# Mutating a helical minibinder against the chaperone YajL

The starting design is a 64-residue minibinder whose second and third helices rest against the chaperone protein YajL from Lentisphaerota. The target sequence used here may be a single domain of that protein.

Target: MNSRKIVIVLAEGFEETEAVATADVLKRLGFQVSMAGLNSERVRSSAGLTVLADLLFRDADLAQADALVLPGGLPGASHLRSSPEVMDALRFMTEHGKVVAAICAAPIAIERAGLTKGKKVTGYPGSNKDIPGLEYTGNRVERDGLLVTAKGPGVSFEFAAAIALALGVPQDRIDAVLNGMFVLR

Starting design: VSLDYLTRSDSPKGRRNRARASEAWRQWFRLAREARERGGSPKEILSLFDPLLRDVERKAEADR

Predicted structure:
Amino acid sequence: MNSRKIVIVLAEGFEETEAVATADVLKRLGFQVSMAGLNSERVRSSAGLTVLADLLFRDADLAQADALVLPGGLPGASHLRSSPEVMDALRFMTEHGKVVAAICAAPIAIERAGLTKGKKVTGYPGSNKDIPGLEYTGNRVERDGLLVTAKGPGVSFEFAAAIALALGVPQDRIDAVLNGMFVLR
Amino acid sequence: VSLDYLTRSDSPKGRRNRARASEAWRQWFRLAREARERGGSPKEILSLFDPLLRDVERKAEADR
Repeated sequence: MNSRKIVIVLAEGFEETEAVATADVLKRLGFQVSMAGLNSERVRSSAGLTVLADLLFRDADLAQADALVLPGGLPGASHLRSSPEVMDALRFMTEHGKVVAAICAAPIAIERAGLTKGKKVTGYPGSNKDIPGLEYTGNRVERDGLLVTAKGPGVSFEFAAAIALALGVPQDRIDAVLNGMFVLR
Repeated sequence: VSLDYLTRSDSPKGRRNRARASEAWRQWFRLAREARERGGSPKEILSLFDPLLRDVERKAEADR
């Protein structure tokens, strides 16, 4: 089986736990994970870490990617929601039957792309307060076909697991990786 | 809309086809931005990829 590719988008103010834990789990499952900086390869997290991304988002080849992953964080999620390029990419992924995933506040970007209508979605409580068309189930993780959403940083490992399930990874492989990381479940 | 049948191999042809596919995506991303700035709909923007995909296929066929 060819190596499958995942792109994680880093915007200024991204949630570093969500980005890194998701990347770590998916890399352990054998995915090629690229961190793509939205506007710069040098991206500052919400907690003040400066991360060097693998490439710029505009250079990330999503036609050969199997998933696009949006970490939350503020203002990170707001930058994702405001980016026309992110909107184009989200619609591209969905149109081509690829996984779209967003955690914490990042589901607000999924809504802006028009991809939440008729879908079960969760996210960080209150991040949708000014978006009447975006309602959250309140579950820790939601999977509705190829759309995966999750509540916040403490859910990051479950979020990565749901992405892997949506990509067809058997549950026992996922369990083996999470057990090897000593994830409490 | 997958090019997987052309791009999976590590052969010289497979690597060349991966480069073509990556260039097509970058071109689409630029065309999408331009179309949006001119008021293009999401459906119109998405459709701009199909000709680029067909061009990759045509060039790969020419390599046979």

At the center of the interface, the binder's W25, W28, L46 and F49 gather around the target's F92. From helix 2, W25 also lies along the target's A60 to A63, F29 leans on F57, R58 and E85, and A21 meets Q64. Polar links flank this patch: the binder's S22 hydrogen-bonds to the target's D61, and its R36 forms a salt bridge with D88. From helix 3, P42 and L46 cover the target's R91, while the binder's V1 sits against H96.

All structures and binding effects described here are computed estimates that only experiments could confirm. Each mutant is compared with the template, the best design up to that point, which is replaced only when a mutant improves on it.

## N17E and E23I

This double mutant is predicted to be severely damaging. Both positions are on the binder's helix 2, neither keeps a steady contact with the target in the template, and the mutant cannot be placed reliably. Moving a negative charge and adding a β-branched side chain might disturb the helix, but the contacts offer no explanation.

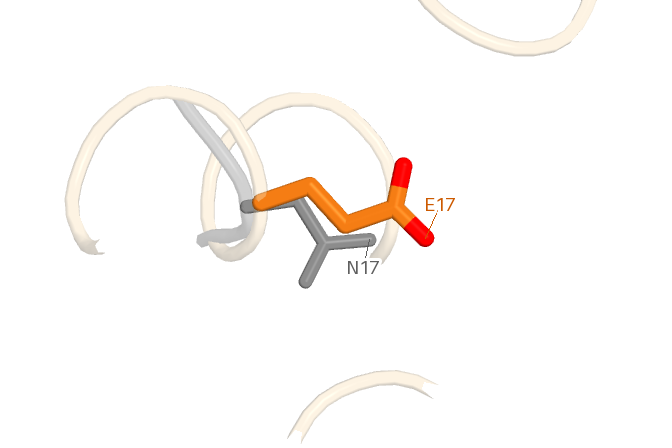
N17E laid onto the template's pose, with the old side chain gray and the new one orange; target residues, blue in these close-ups, are too distant to be drawn here. Each close-up shows one of several predicted models, with close polar atoms joined by dashes; the discussion ignores those that don't recur across predictions.

## A32N

A32N is expected to be a weaker binder. In the template, this helix 2 alanine just grazes the target's D88, and with asparagine the binding pose becomes uncertain. Asparagine is larger, more polar and less at home in a helix, so it may crowd a spot that suits a methyl group.

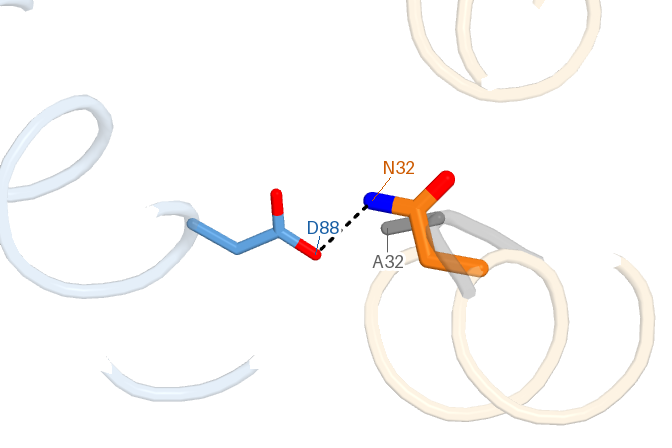
A32N beside the target's D88.

## F29I and P42V

The mutant carrying F29I and P42V scores below the template. It alters both the helix 2 ring that rests on the target's F57, R58 and E85 and the helix 3 proline that rests on R91, and no dependable pose emerges. The β-branched replacements may fit these surfaces poorly, although the cost cannot be assigned to either one.

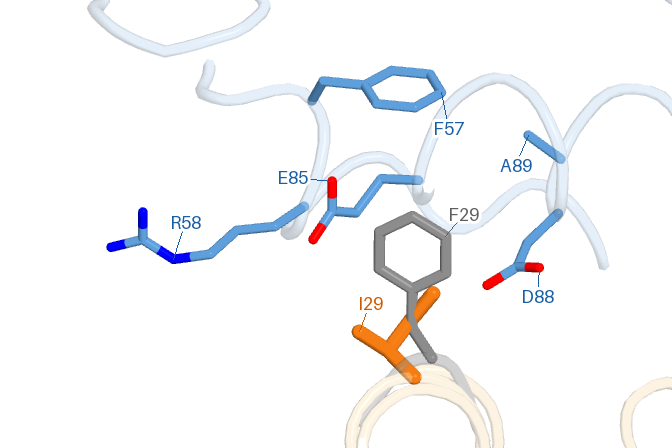
F29I with the target's F57, R58, E85, D88 and A89.

## I45Y

I45Y is predicted to be damaging. The isoleucine, on helix 3, makes only glancing contact with the target's D88, and the tyrosine mutant has no well-defined placement. A long, rigid ring may be too much for this space. As with A32N, light contact does not guarantee room for a larger residue.

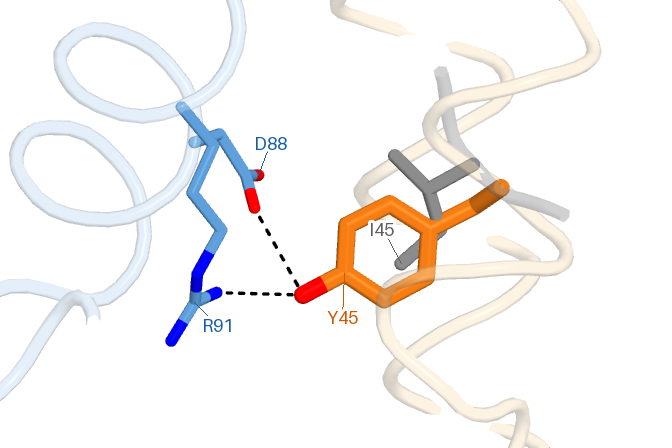
I45Y near the target's D88 and R91.

## W25Y

W25Y is expected to be a much stronger binder and becomes the template. At this central helix 2 position, tyrosine retains the packing against the target's D61, L62, A63 and F92, giving up only A60. The smaller ring plausibly settles more comfortably here, though the contacts alone do not explain so large a gain. It comes even though the binder's R8 now approaches the target's R4, a like charge.

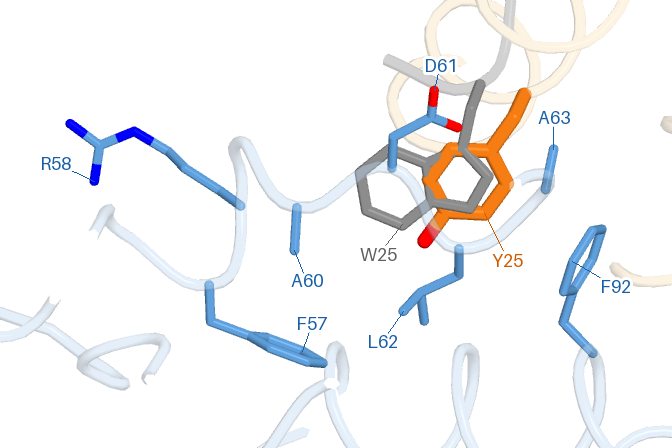
W25Y among the target's F57, R58, A60, D61, L62, A63 and F92.

## V1S and S22Y

Together, V1S and S22Y score far below the template. Before mutation, the backbone of the binder's V1 hydrogen-bonds to that of the target's E95, and S22 on helix 2 hydrogen-bonds to D61 and Q64. Afterward, the pose is unreliable. Serine could in principle keep the backbone bond at position 1, whereas tyrosine carries its hydroxyl too far out to mimic S22. That makes S22Y the likelier cause, but it is not tested alone.

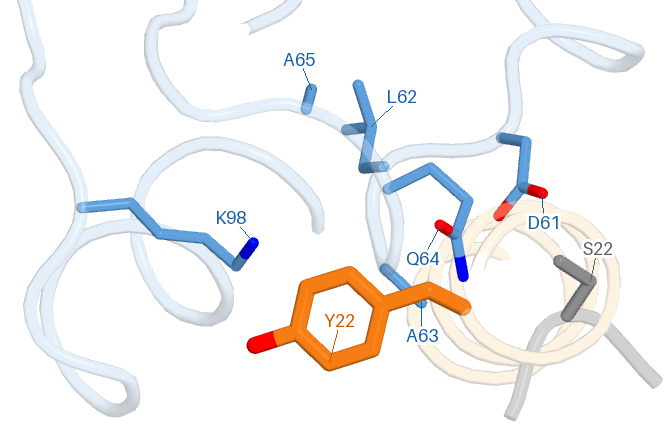
S22Y laid onto the template's pose, with the target's D61, L62, A63, Q64, A65 and K98.

## D10E

D10E is predicted to be tolerated, with no gain to carry forward. This binder loop residue brushes the target's M1 and N2 both before and after the mutation. Extending the same charge by one methylene appears to matter little at such a loose edge.

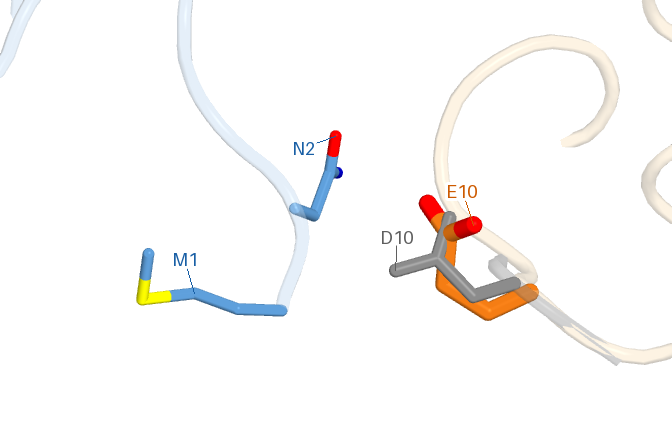
D10E next to the target's M1 and N2.

## Y25W and F29R

Restoring W25 while introducing F29R is predicted to be strongly damaging. The tryptophan covers the target's D61, L62, A63 and F92 and adds a hydrogen bond to the backbone of A60. The arginine packs against the target's R58 and bonds to its backbone, but loses the phenylalanine's contact with E85. The binder's R8 also gains a backbone hydrogen bond to the target's N2.

These extra bonds do not rescue the mutant. Undoing W25Y could account for much of the loss, and placing an arginine beside the target's R58 may add to it.

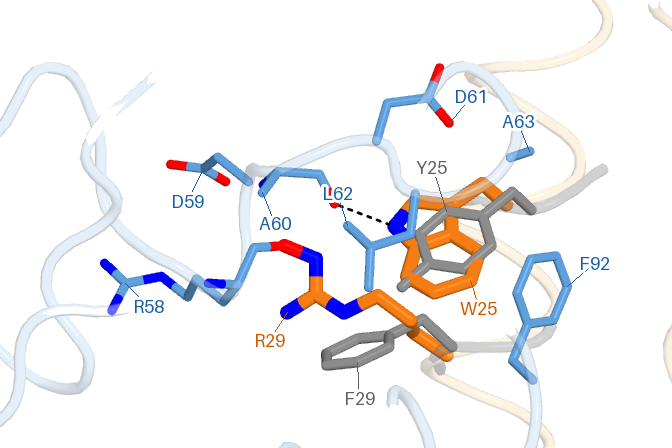
Y25W and F29R with the target's R58, D59, A60, D61, L62, A63 and F92.

## D10H and F49H

D10H with F49H scores about level with the template, which is retained. In the loop, the binder's H10 packs against and hydrogen-bonds to the target's N2. On helix 3, H49 keeps the contact with the target's F92 and trades packing on H96 for a hydrogen bond to it, while the binder's L46 loses R91. The new polar contacts may offset the lost packing, or each mutation may simply be neutral.

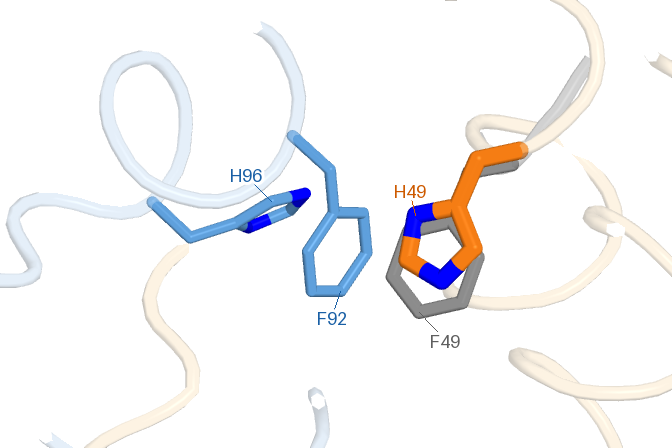
F49H against the target's F92 and H96.

## F29L and V56I

The combination of F29L and V56I is predicted to be advantageous, and both enter the template. Leucine only skims the target's R58, where phenylalanine packed against R58 and E85, so a large ring is evidently not required at position 29. Position 56, on helix 3, has no steady target contact with either side chain.

Elsewhere, the binder's R8 moves away from the target's R4, shedding that packing and like-charge approach along with a salt bridge to D66. Leucine and isoleucine both favor helices more than the residues they replace, which could steady the binder, but neither mutation can be credited alone.

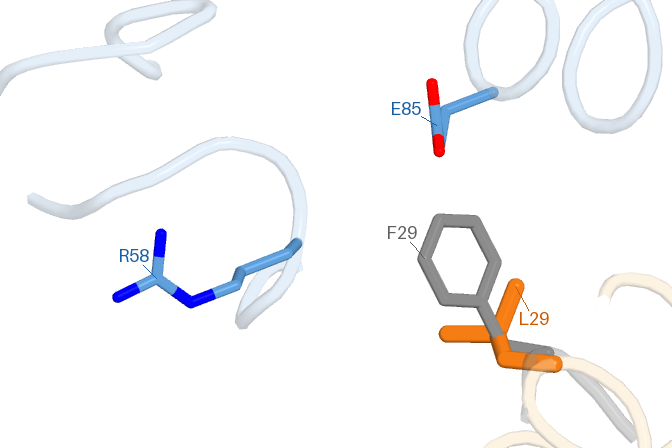
F29L beside the target's R58 and E85.

## E57Q

E57Q is predicted to be tolerated but no better, so the template stands. Neither glutamate nor glutamine at this helix 3 position contacts the target steadily, which fits the negligible effect of removing the charge.

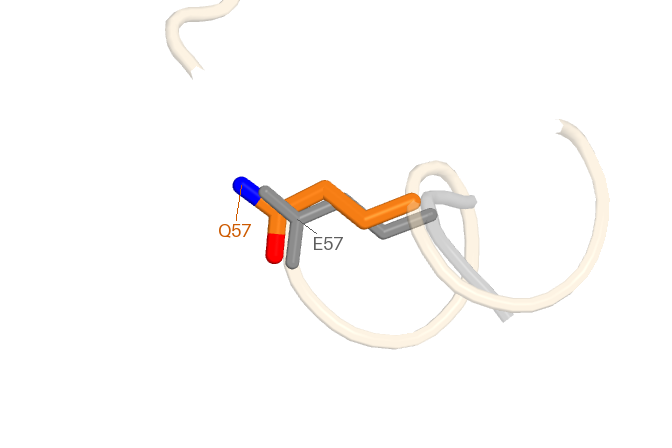
E57Q, with no target residue close enough to be drawn.

## F49Y

F49Y is expected to be a weaker binder. Tyrosine packs against the target's F92 and H96 just as phenylalanine does, but the binder's L3 loses contact with the target's A63. The added hydroxyl may nudge helix 1 aside. Since histidine was tolerated here alongside D10H, the longer side chain is a likelier problem than polarity itself.

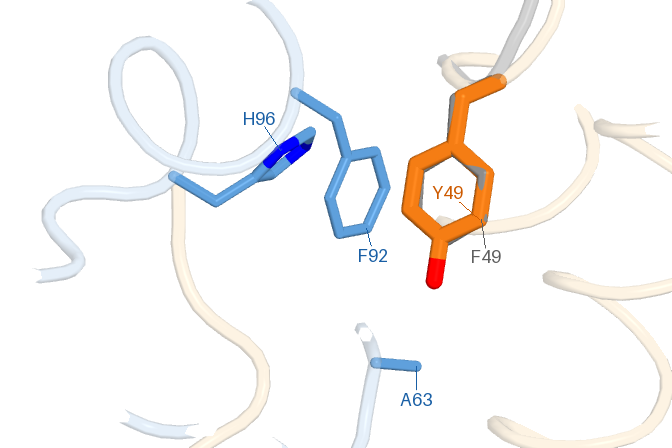
F49Y with the target's A63, F92 and H96.

## R36E

R36E scores far below the template. The helix 2 arginine rests on the target's P84 and forms a salt bridge with D88, and the glutamate mutant yields no trustworthy pose. Reversing the charge removes that pairing and would set a carboxylate near the target's acidic D88 and E85, a likely source of repulsion.

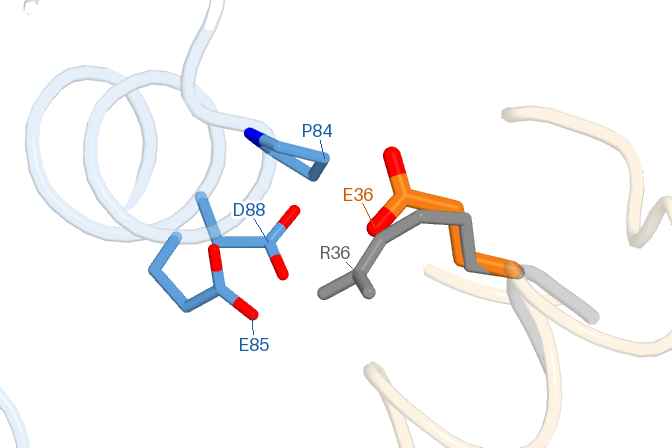
R36E laid onto the template's pose, facing the target's P84, E85 and D88.

## D4N

D4N is predicted to be advantageous and is carried forward. In the template, this helix 1 aspartate sits near the like-charged D66 of the target. Asparagine keeps the shape without the charge, hydrogen-bonds to the backbone of the target's H96 and G97, and both bonds to and packs against K98. Relieving repulsion while supplying a hydrogen-bond donor probably explains the gain, which holds even as the binder's R8 returns toward the target's R4.

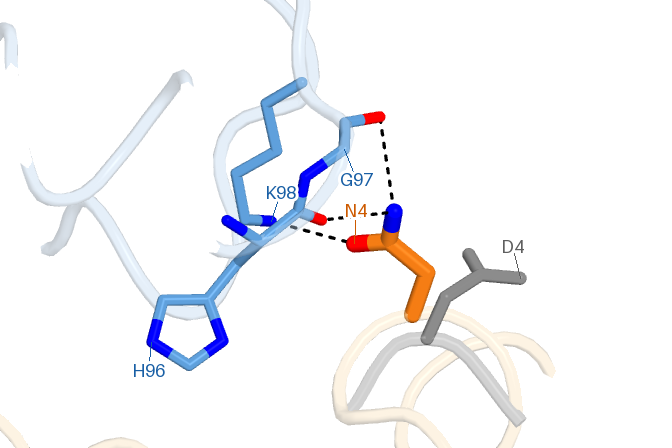
D4N with the target's H96, G97 and K98.

## S2T and T7I

S2T with T7I scores about the same as the template and is not kept. The binder's position 2, in a loop, stays without steady target contact. On helix 1, I7 brushes the target's Q64 as well as the A63 that threonine reached, probably too lightly to matter. The binder's R8 again leaves the target's R4, with no net benefit.

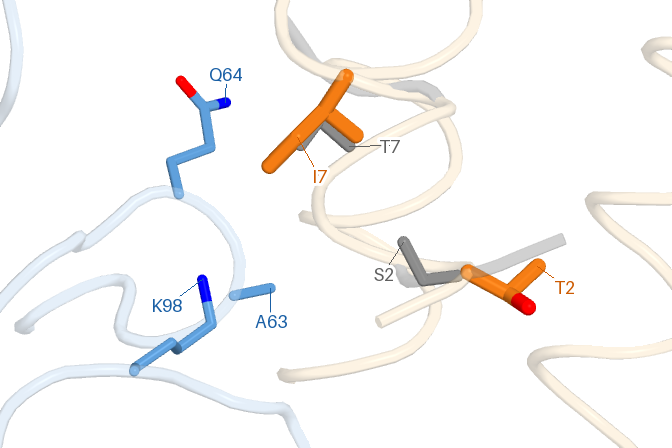
T7I and S2T near the target's A63, Q64 and K98.

## The final design and what YajL favors

The best design overall carries D4N, W25Y, F29L and V56I. It is expected to be a much stronger binder than the starting design, and its interface is modelled with confidence.

Final design: VSLNYLTRSDSPKGRRNRARASEAYRQWLRLAREARERGGSPKEILSLFDPLLRDIERKAEADR

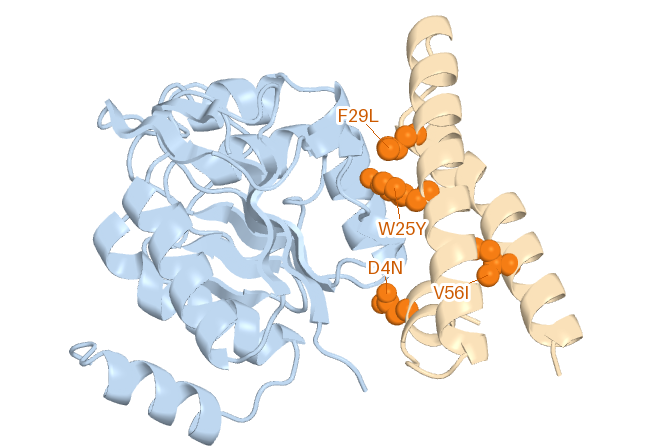
The final complex, with the target pale blue, the binder pale orange and the side chains that differ from the start shown as orange spheres.

The predictions favor a closely fitted, largely aromatic cluster around the target's F92, supplied by the binder's L3, Y25, W28 and F49, with P42 and L46 covering the target's R91 nearby. Tyrosine is strongly preferred to tryptophan at binder position 25. Position 49 suits phenylalanine and may accept histidine, while leucine serves at position 29, at least alongside I56.

Around that core, the models favor a positive side chain at binder position 36 to meet the target's E85 and D88, and a neutral amide at position 4 for the H96 to K98 stretch. A small hydrogen-bonding residue at position 22 appears to suit the target's D61 and Q64. Binder positions 10 and 57 accept conservative changes.

The predictions argue against acidic residues facing the target's D66 or D88, asparagine at binder position 32, and tyrosine at 45 or 49. Extra hydrogen bonds are no assurance of a gain, and even positions without steady contact, such as the binder's 17 and 23 taken together, cannot be assumed free to change.